# Side-chain requirements of a nanobody directed at a bacterial ferredoxin domain

The target is a bacterial (2Fe-2S) ferredoxin domain-containing protein. The site is largely helical, combining nonpolar side chains with glutamates. All structures and binding effects described here are computed, not measured.

Target sequence: MARPYQKLVFVCVHGRTCPLQGSLDTCDALRQLVTLAGLRDRIRIVKSGCLAQCGHGPMVAIEPDGAWYCGVTEADAERLFEGPILNDSPLTELLYQPASSGKNVLPPDRWPIPPL

Starting nanobody: QVQLVESGGGLAQAGGSLRLSCAASGRTDSLKIMAWFRQPPGKEREFVAAGLWRYGGGYYADSVKGRFTISRDNAKNTVYLQMNSLKPEDTAVYYCAAALRITLDDEDRYDYWGQGTQVTVSS

Predicted structure:
């Protein structure tokens, strides 16, 4: 019992862009899936601060797996849950390929635009 | 386009067990959640248990945790509620419900309902 959880799933909900891209809805969907599966004692869905990948969101990082996912909308939550979270099977179409180590911030003109 | 049929209700003694079944038919591939609700005499319908249609698992009302288990037989498109350590307070009409979208215990979000099966627990 070295760790309280087998996995931590970080969902960026406090950055400059991820909330505008629907990351709170993604987080809520993942939490409901974990609850319905009876896995709240083994998998923790964490609302995180900025992950420094602005514009690529909603961003999700899974530890200890070390996989990062981009553009993870509420509609993608079930596939992320079933594949990477439950079965260690990557959701390859959303796997994040960062351009560099560290920060990867899209230019501000490519950030989400508020509705008119 | 999904039909749900409960069975397995009846009379039990306090401390006893019953197993309810809910057979699903029709377009079941679109279901996300299967759940059990119950309506005690003279009371509002209340949540009992839910699980994922594809994965299974279980989320339970506090009043039934540790005594009731929701489960699924994938080959039969059937969901079960195993009810152990029954109490007179468990007396109710039990309903099977299913949802097309992920939800927890909000009955208004469930799209399909069975007709109900009576469970009576005598002391």
């Amino acid at each position: 019992m070295a760790r309280p959880y087998q996995k931590l799933v970080f969902v960026c909900v406090h950055g400059r862009t991820c909330p505008l891209q629907g990351s709170l809805d993604t987080c809520d969907a993942l939490r409901q899936l974990v609850t319905l599966a009876g896995l709240r004692d083994r998998i923790r869905i964490v609302k995180s601060g900025c992950l420094a990948q602005c514009g690529h969101g909603p961003m999700v990082a899974i530890e200890p797996d070390g996989a990062w996912y981009c553009g993870v909308t509420e509609a993608d939550a079930e596939r992320l849950f079933e594949g990477p979270i439950l079965n260690d099977s990557p959701l390859t179409e959303l796997l994040y390929q960062p351009a560099s180590s560290g920060k990867n911030v899209l230019p501000p003109d490519r950030w989400p635009i508020p509705p008119l | 386009q999904v039909q749900l049929v409960e069975s397995g209700g009846g009379l039990a003694q306090a401390g006893g067990s019953l197993r309810l079944s809910c057979a699903a038919s029709g377009r079941t591939d679109s279901l996300k959640i299967m759940a059990w609700f119950r309506q005690p005499p003279g009371k509002e319908r209340e949540f009992v248990a839910a699980g994922l249609w594809r994965y299974g698992g279980g989320y339970y009302a506090d009043s039934v945790k540790g005594r009731f288990t929701i489960s699924r037989d994938n080959a039969k498109n059937t969901v079960y509620l195993q009810m152990n350590s029954l109490k007179p307070e468990d007396t109710a009409v039990y309903y099977c419900a299913a949802a097309l979208r992920i939800t927890l215990d909000d009955e208004d979000r469930y799209d399909y309902w069975g007709q109900g099966t009576q469970v009576t627990v005598s002391s």

Numbering is sequential along each chain and follows no antibody scheme. Each variant carries one nanobody mutation and is compared with the template, the best design so far, initially the starting nanobody.

## 1. Ile102→Ala

In CDR3, Ile102 packs against the target's Gln32 and Leu33. With alanine here, the target is predicted to be bound less well than by the template. Ala102 only grazes Gln32, suggesting that a methyl group is too short to cover this surface.

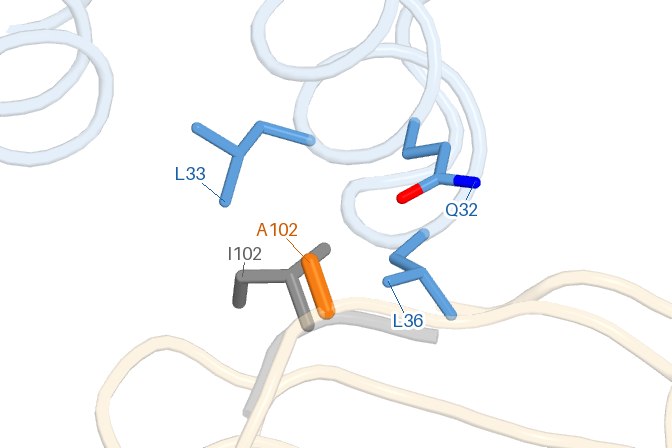
Ile102→Ala near target Gln32, Leu33 and Leu36, with the old side chain gray, the new one orange and target residues blue. Only one of the repeated predictions is pictured each time, with dashes for its possible hydrogen bonds; the text follows the consensus of the predictions, so the two can differ.

## 2. Arg54→Tyr

Arg54, in CDR2, forms a salt bridge with the target's Glu82. Tyrosine leaves the predicted hold about as it was. The ring rests on Glu82, perhaps offsetting the lost charge pair, while binder Leu52 loses contact with target Phe81.

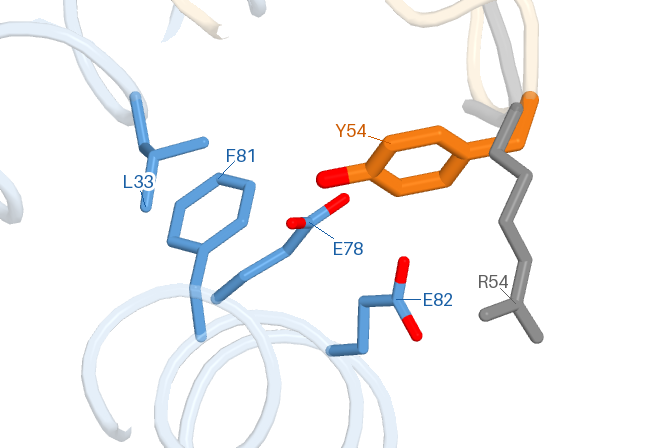
Arg54→Tyr beside target Leu33, Glu78, Phe81 and Glu82.

## 3. Ile102→Val

Valine shortens the side chain lying against the target's Gln32 and Leu33. The modelled interaction is essentially unaffected. Val102 keeps Leu33 and exchanges Gln32 for target Glu78, apparently retaining enough nonpolar bulk where alanine does not.

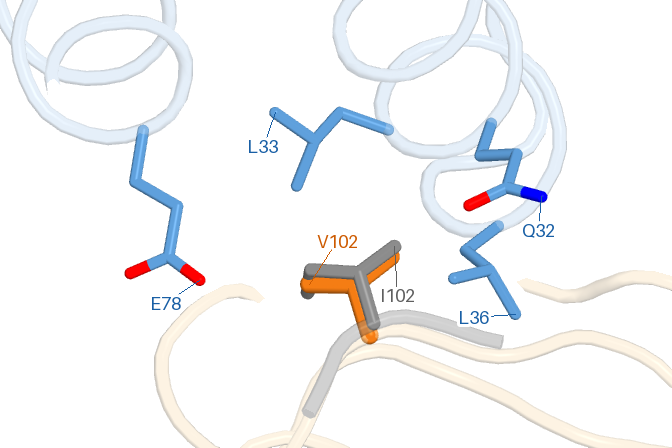
Ile102→Val with target Gln32, Leu33, Leu36 and Glu78.

## 4. Lys32→Asp

Lys32, in CDR1, packs against the target's Glu78 and forms a salt bridge with it. Aspartate is predicted to disfavor complex formation strongly. No reliable pose emerges, plausibly because an attractive charge pair becomes a repulsive one.

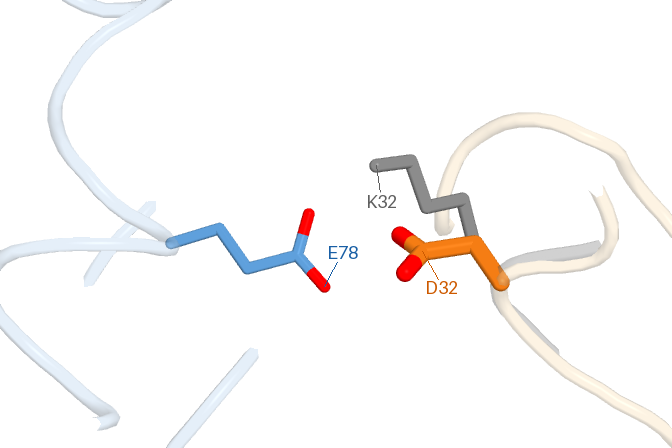
Lys32→Asp near target Glu78, with the variant laid onto the template's pose.

## 5. Tyr55→Trp

Tyr55, in CDR2, rests on the target's Leu86. The tryptophan variant is predicted to be a severely impaired binder. It cannot be placed confidently on the target, and the larger indole may not fit where the phenol does.

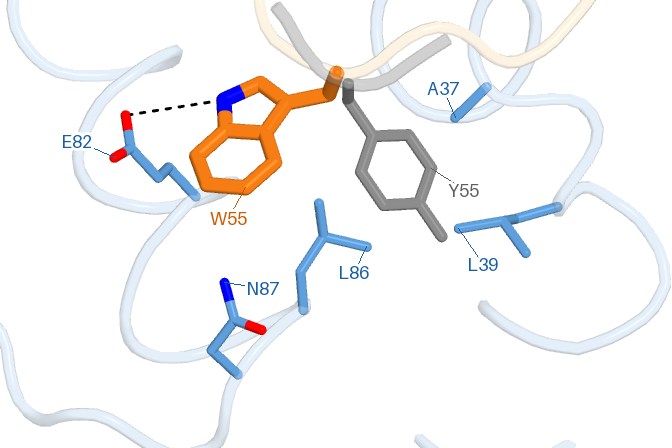
Tyr55→Trp among target Ala37, Leu39, Glu82, Leu86 and Asn87.

## 6. Gly56→Pro

Gly56, in CDR2, brushes the target's Leu36 and Ala37. With proline, the computed complex is about equally stable. Pro56 makes only glancing contact with Ala37, so the loop seems to tolerate a constrained backbone here without profiting from it.

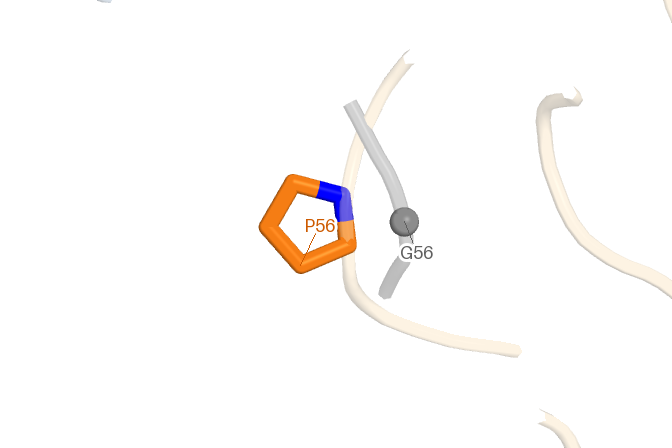
Gly56→Pro, with no target residue close enough to be drawn.

## 7. Arg54→Asn

Asparagine replaces the arginine paired with the target's Glu82. The target is expected to be bound about as well as by the template. Asn54 scarcely reaches Glu82, while binder Tyr55 gains packing on target Leu39. Taken with the tyrosine variant, this suggests that the salt bridge is dispensable.

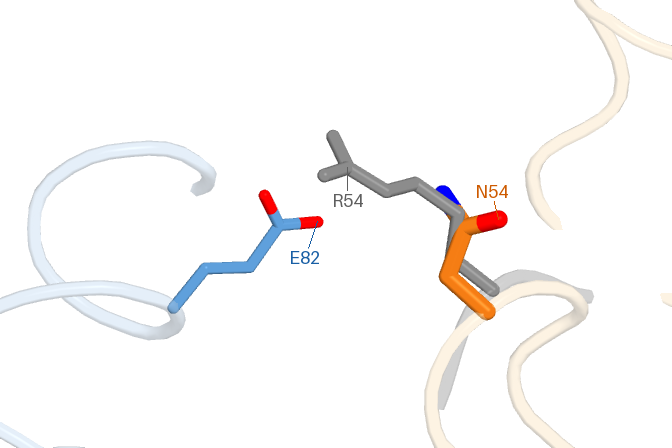
Arg54→Asn opposite target Glu82.

## 8. Leu52→Lys

Leu52, in CDR2, sits against the target's Leu33, Leu36, Ala37 and Phe81. Lysine leaves the predicted hold far looser. No dependable pose is found, probably because this hydrophobic patch cannot compensate for burying a charge.

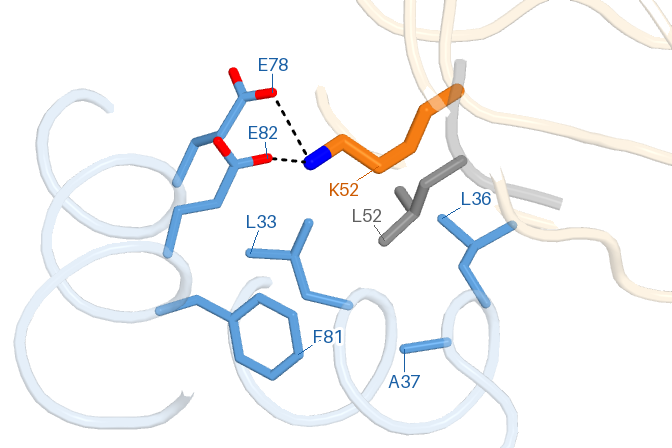
Leu52→Lys amid target Leu33, Leu36, Ala37, Glu78, Phe81 and Glu82.

## 9. Ile102→Leu

Leucine moves the branch point of the side chain touching the target's Gln32 and Leu33. The predicted interaction benefits, and this variant becomes the template. Leu102 keeps both partners and reaches target Ala29. Elsewhere, binder Tyr55 gains a hydrogen bond to target Glu78 and packs on Glu78 and Phe81, while binder Lys32 keeps its salt bridge to Glu78 but loses the packing. Branching farther from the backbone may fit the helix better and let CDR2 settle.

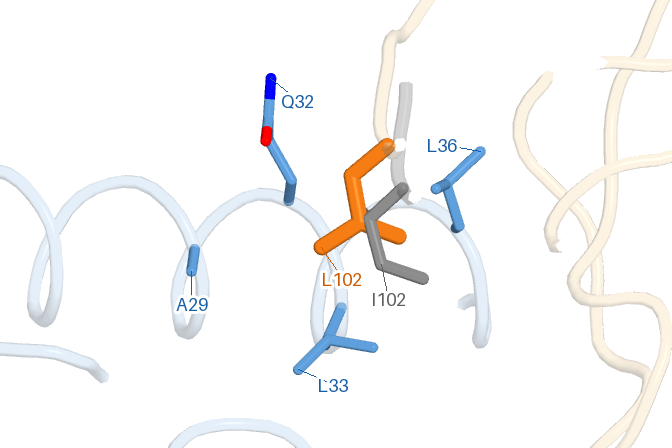
Ile102→Leu against target Ala29, Gln32, Leu33 and Leu36.

## 10. Tyr59→Asp

Tyr59, in CDR2, covers the target's Thr35 and Leu36. Aspartate is expected to disfavor complex formation. Asp59 retains only Thr35, and a short, charged group is presumably a poor substitute for a ring over Leu36.

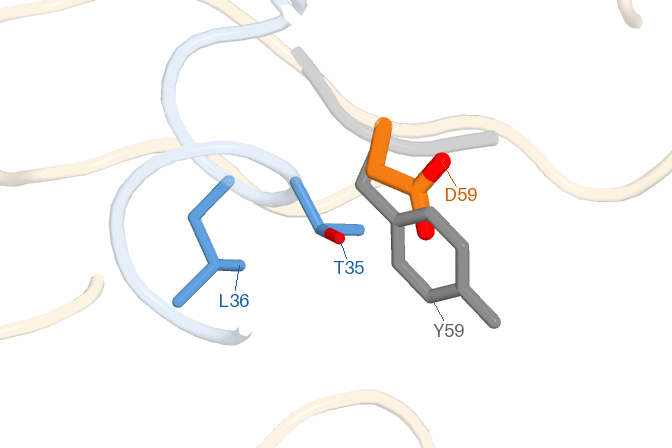
Tyr59→Asp beside target Thr35 and Leu36.

## 11. Gly57→His

Gly57, in CDR2, lightly touches the target's Leu36 and Ala37. The histidine variant is computed to be a greatly impaired binder. His57 adds only a faint contact with target Gly38, while binder Tyr55 loses its hydrogen bond to Glu78 and its packing on Glu78 and Phe81. A side chain here may displace the loop.

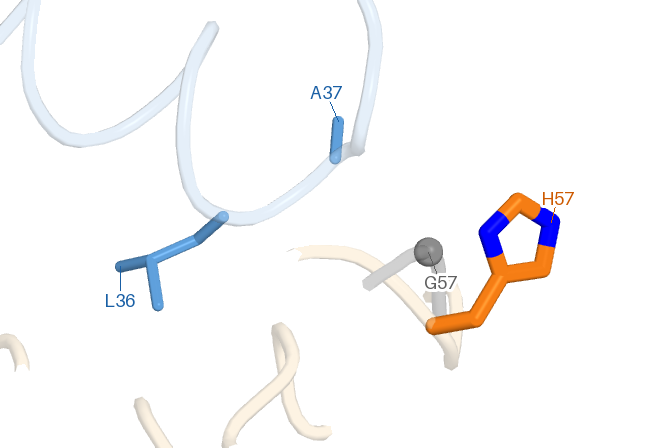
Gly57→His near target Leu36 and Ala37.

## 12. Gly58→Leu

Gly58, in CDR2, forms a backbone-to-backbone hydrogen bond with the target's Leu36. With leucine, the complex is predicted to be much less stable. No convincing pose results, suggesting that this close approach needs glycine's small size or conformational freedom.

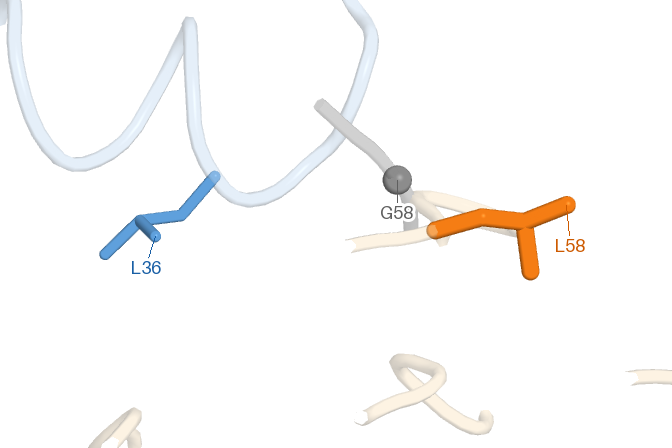
Gly58→Leu next to target Leu36.

## 13. Leu52→Met

Methionine puts an unbranched chain where leucine meets the target's Leu33, Leu36, Ala37 and Phe81. The target is predicted to be bound far less well. Met52 loses Leu33, binder Tyr55 loses its Glu78 hydrogen bond and Phe81 packing, and binder Leu102 leaves Gln32. The patch evidently selects for shape as well as hydrophobicity.

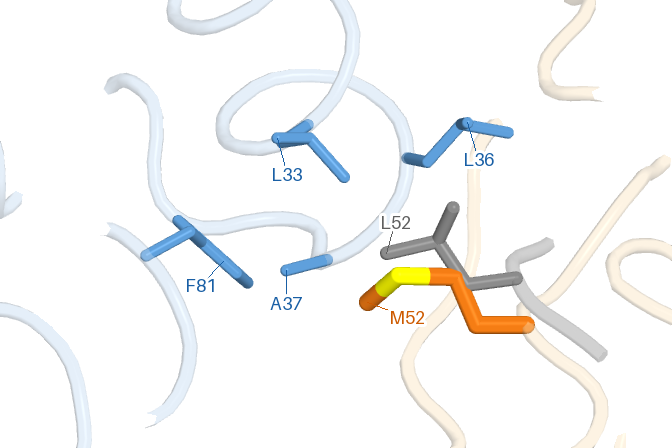
Leu52→Met facing target Leu33, Leu36, Ala37 and Phe81.

## 14. Leu52→Ser

Serine brings a small polar group to leucine's place on the same hydrophobic patch. It leaves the modelled hold much looser. Ser52 merely skims target Leu36, binder Tyr55 loses its Glu78 hydrogen bond, and binder Tyr59 comes off Leu36. New packing by binder Lys32 on Glu78 and Tyr55 on Leu33 apparently cannot compensate for the underfilled patch.

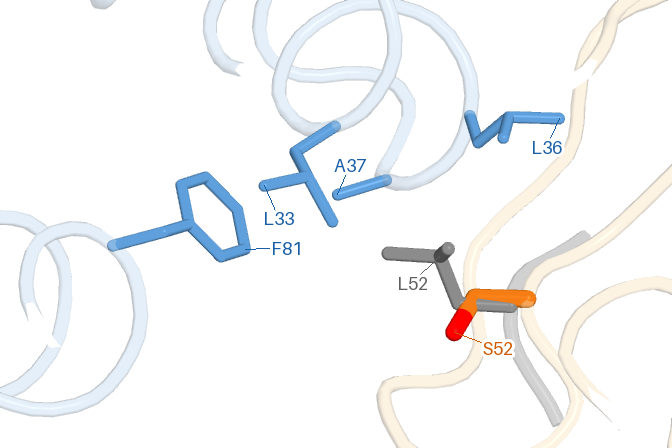
Leu52→Ser facing target Leu33, Leu36, Ala37 and Phe81.

## 15. Met34→Val

Met34, in CDR1, has no persistent contact with the target. With valine, the predicted interaction is largely unaffected, and the template keeps methionine. Val34 likewise stays clear of the interface, which probably explains the indifference.

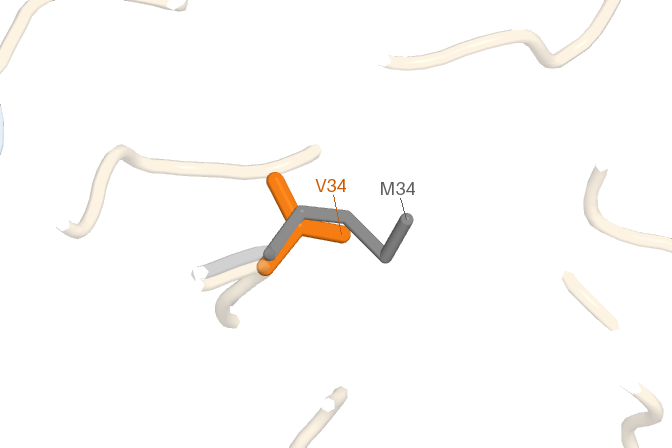
Met34→Val, with no target residue near enough to be shown.

## 16. Ile33→Val

Ile33, in CDR1, packs against the target's Leu36. Valine is predicted to favor complex formation, and this variant, which retains Leu102, becomes the template. Val33 also packs on Leu36, so the contacts do not explain the gain.

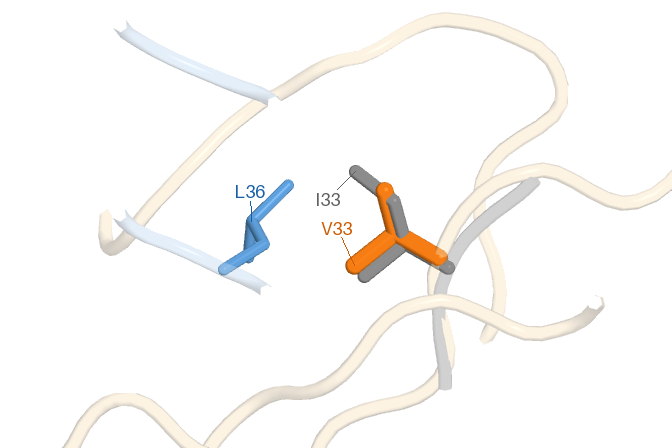
Ile33→Val against target Leu36.

## 17. Leu52→Glu

Glutamate places a carboxylate where leucine contacts the target's Leu33, Leu36, Ala37 and Phe81. The prediction is a badly impaired binder. Glu52 keeps only Leu36 and Ala37, and binder Tyr55 loses its Glu78 hydrogen bond, although binder Leu104 gains packing on Gln32. As with lysine, burying a charge is probably costly.

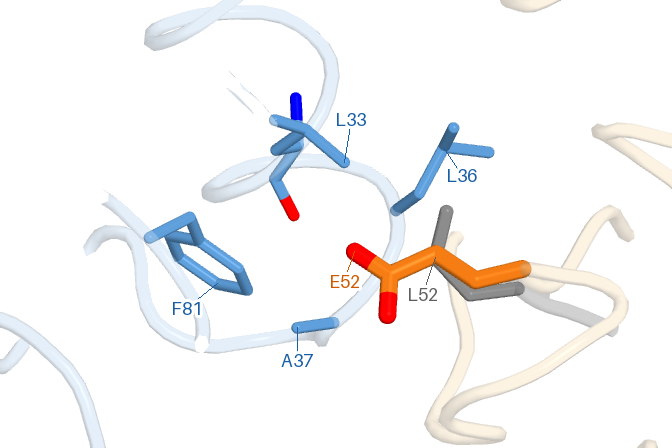
Leu52→Glu facing target Leu33, Leu36, Ala37 and Phe81.

## 18. Gly57→Ser

Serine adds a small side chain where glycine skirts the target's Leu36 and Ala37. The modelled complex is less stable. Ser57 additionally grazes target Gly38, and binder Lys32 regains packing on Glu78, but binder Tyr55 loses its Glu78 hydrogen bond and its packing on Glu78 and Leu86. As with histidine, the substitution seems to unseat this nearby tyrosine.

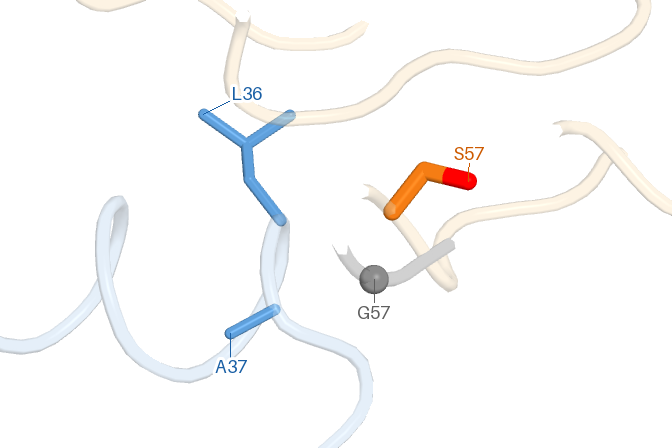
Gly57→Ser near target Leu36 and Ala37.

## 19. Leu52→Ala

Alanine trims the leucine spanning the target's Leu33, Leu36, Ala37 and Phe81. The target is expected to be bound less well than by the template. Ala52 hardly reaches Leu36. Binder Lys32 gains packing on Glu78, while binder Tyr55 loses that packing and its hydrogen bonds to Glu78 and Glu82. The penalty is milder than for the other replacements here, perhaps because alanine underfills the patch without introducing polarity or awkward bulk.

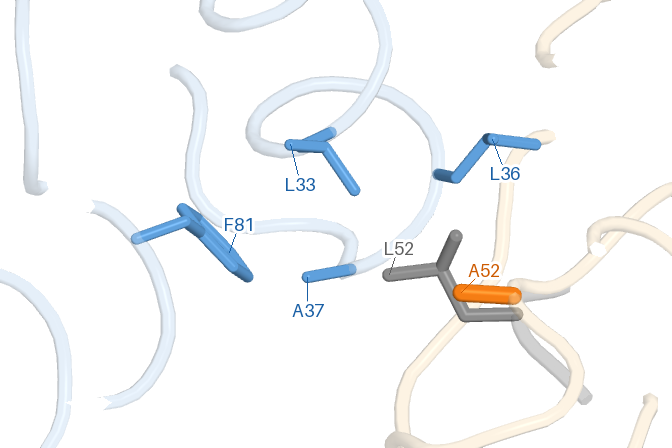
Leu52→Ala facing target Leu33, Leu36, Ala37 and Phe81.

## The resulting design and what the target asks of a binder

The best design combines Ile102→Leu and Ile33→Val. It is predicted to bind far better than the starting nanobody, although its modelled interface is only moderately confident.

Final nanobody: QVQLVESGGGLAQAGGSLRLSCAASGRTDSLKVMAWFRQPPGKEREFVAAGLWRYGGGYYADSVKGRFTISRDNAKNTVYLQMNSLKPEDTAVYYCAAALRLTLDDEDRYDYWGQGTQVTVSS

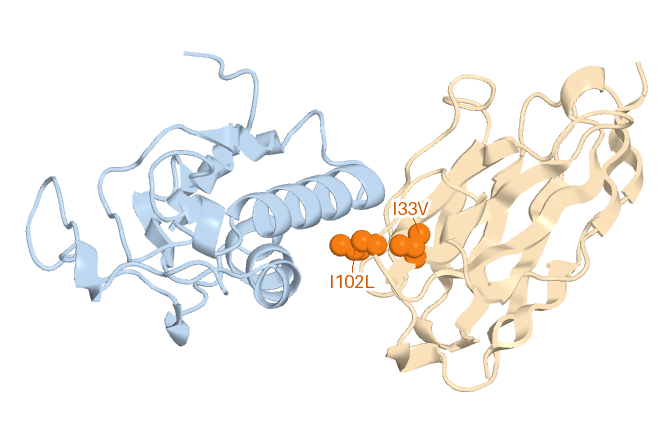
The whole final complex, with the target pale blue, the binder pale orange and side chains differing from the start as orange spheres.

The predictions favor close nonpolar packing around the target's Leu33 and Leu36. Binder position 52 calls for leucine, which also reaches Ala37 and Phe81. At binder position 102, leucine is preferred for covering Ala29, Gln32 and Leu33, and at position 33 valine is preferred to isoleucine. Binder Tyr59 and Leu104 lie over Thr35 and Leu36, though the latter position is untested.

At the acidic edge, the predictions favor binder Lys32 opposite the target's Glu78, and binder Tyr55, which hydrogen-bonds to Glu78 and Glu82 while packing on Phe81 and Leu86. Glycine is favored at binder positions 57 and 58, where the loop passes Leu36. Binder positions 34, 54 and 56 tolerate the replacements tried.

The changes they disfavor in the binder are charged, small or unbranched residues at 52, aspartate at 32 or 59, tryptophan at 55, alanine at 102, and added side chains at 57 or 58.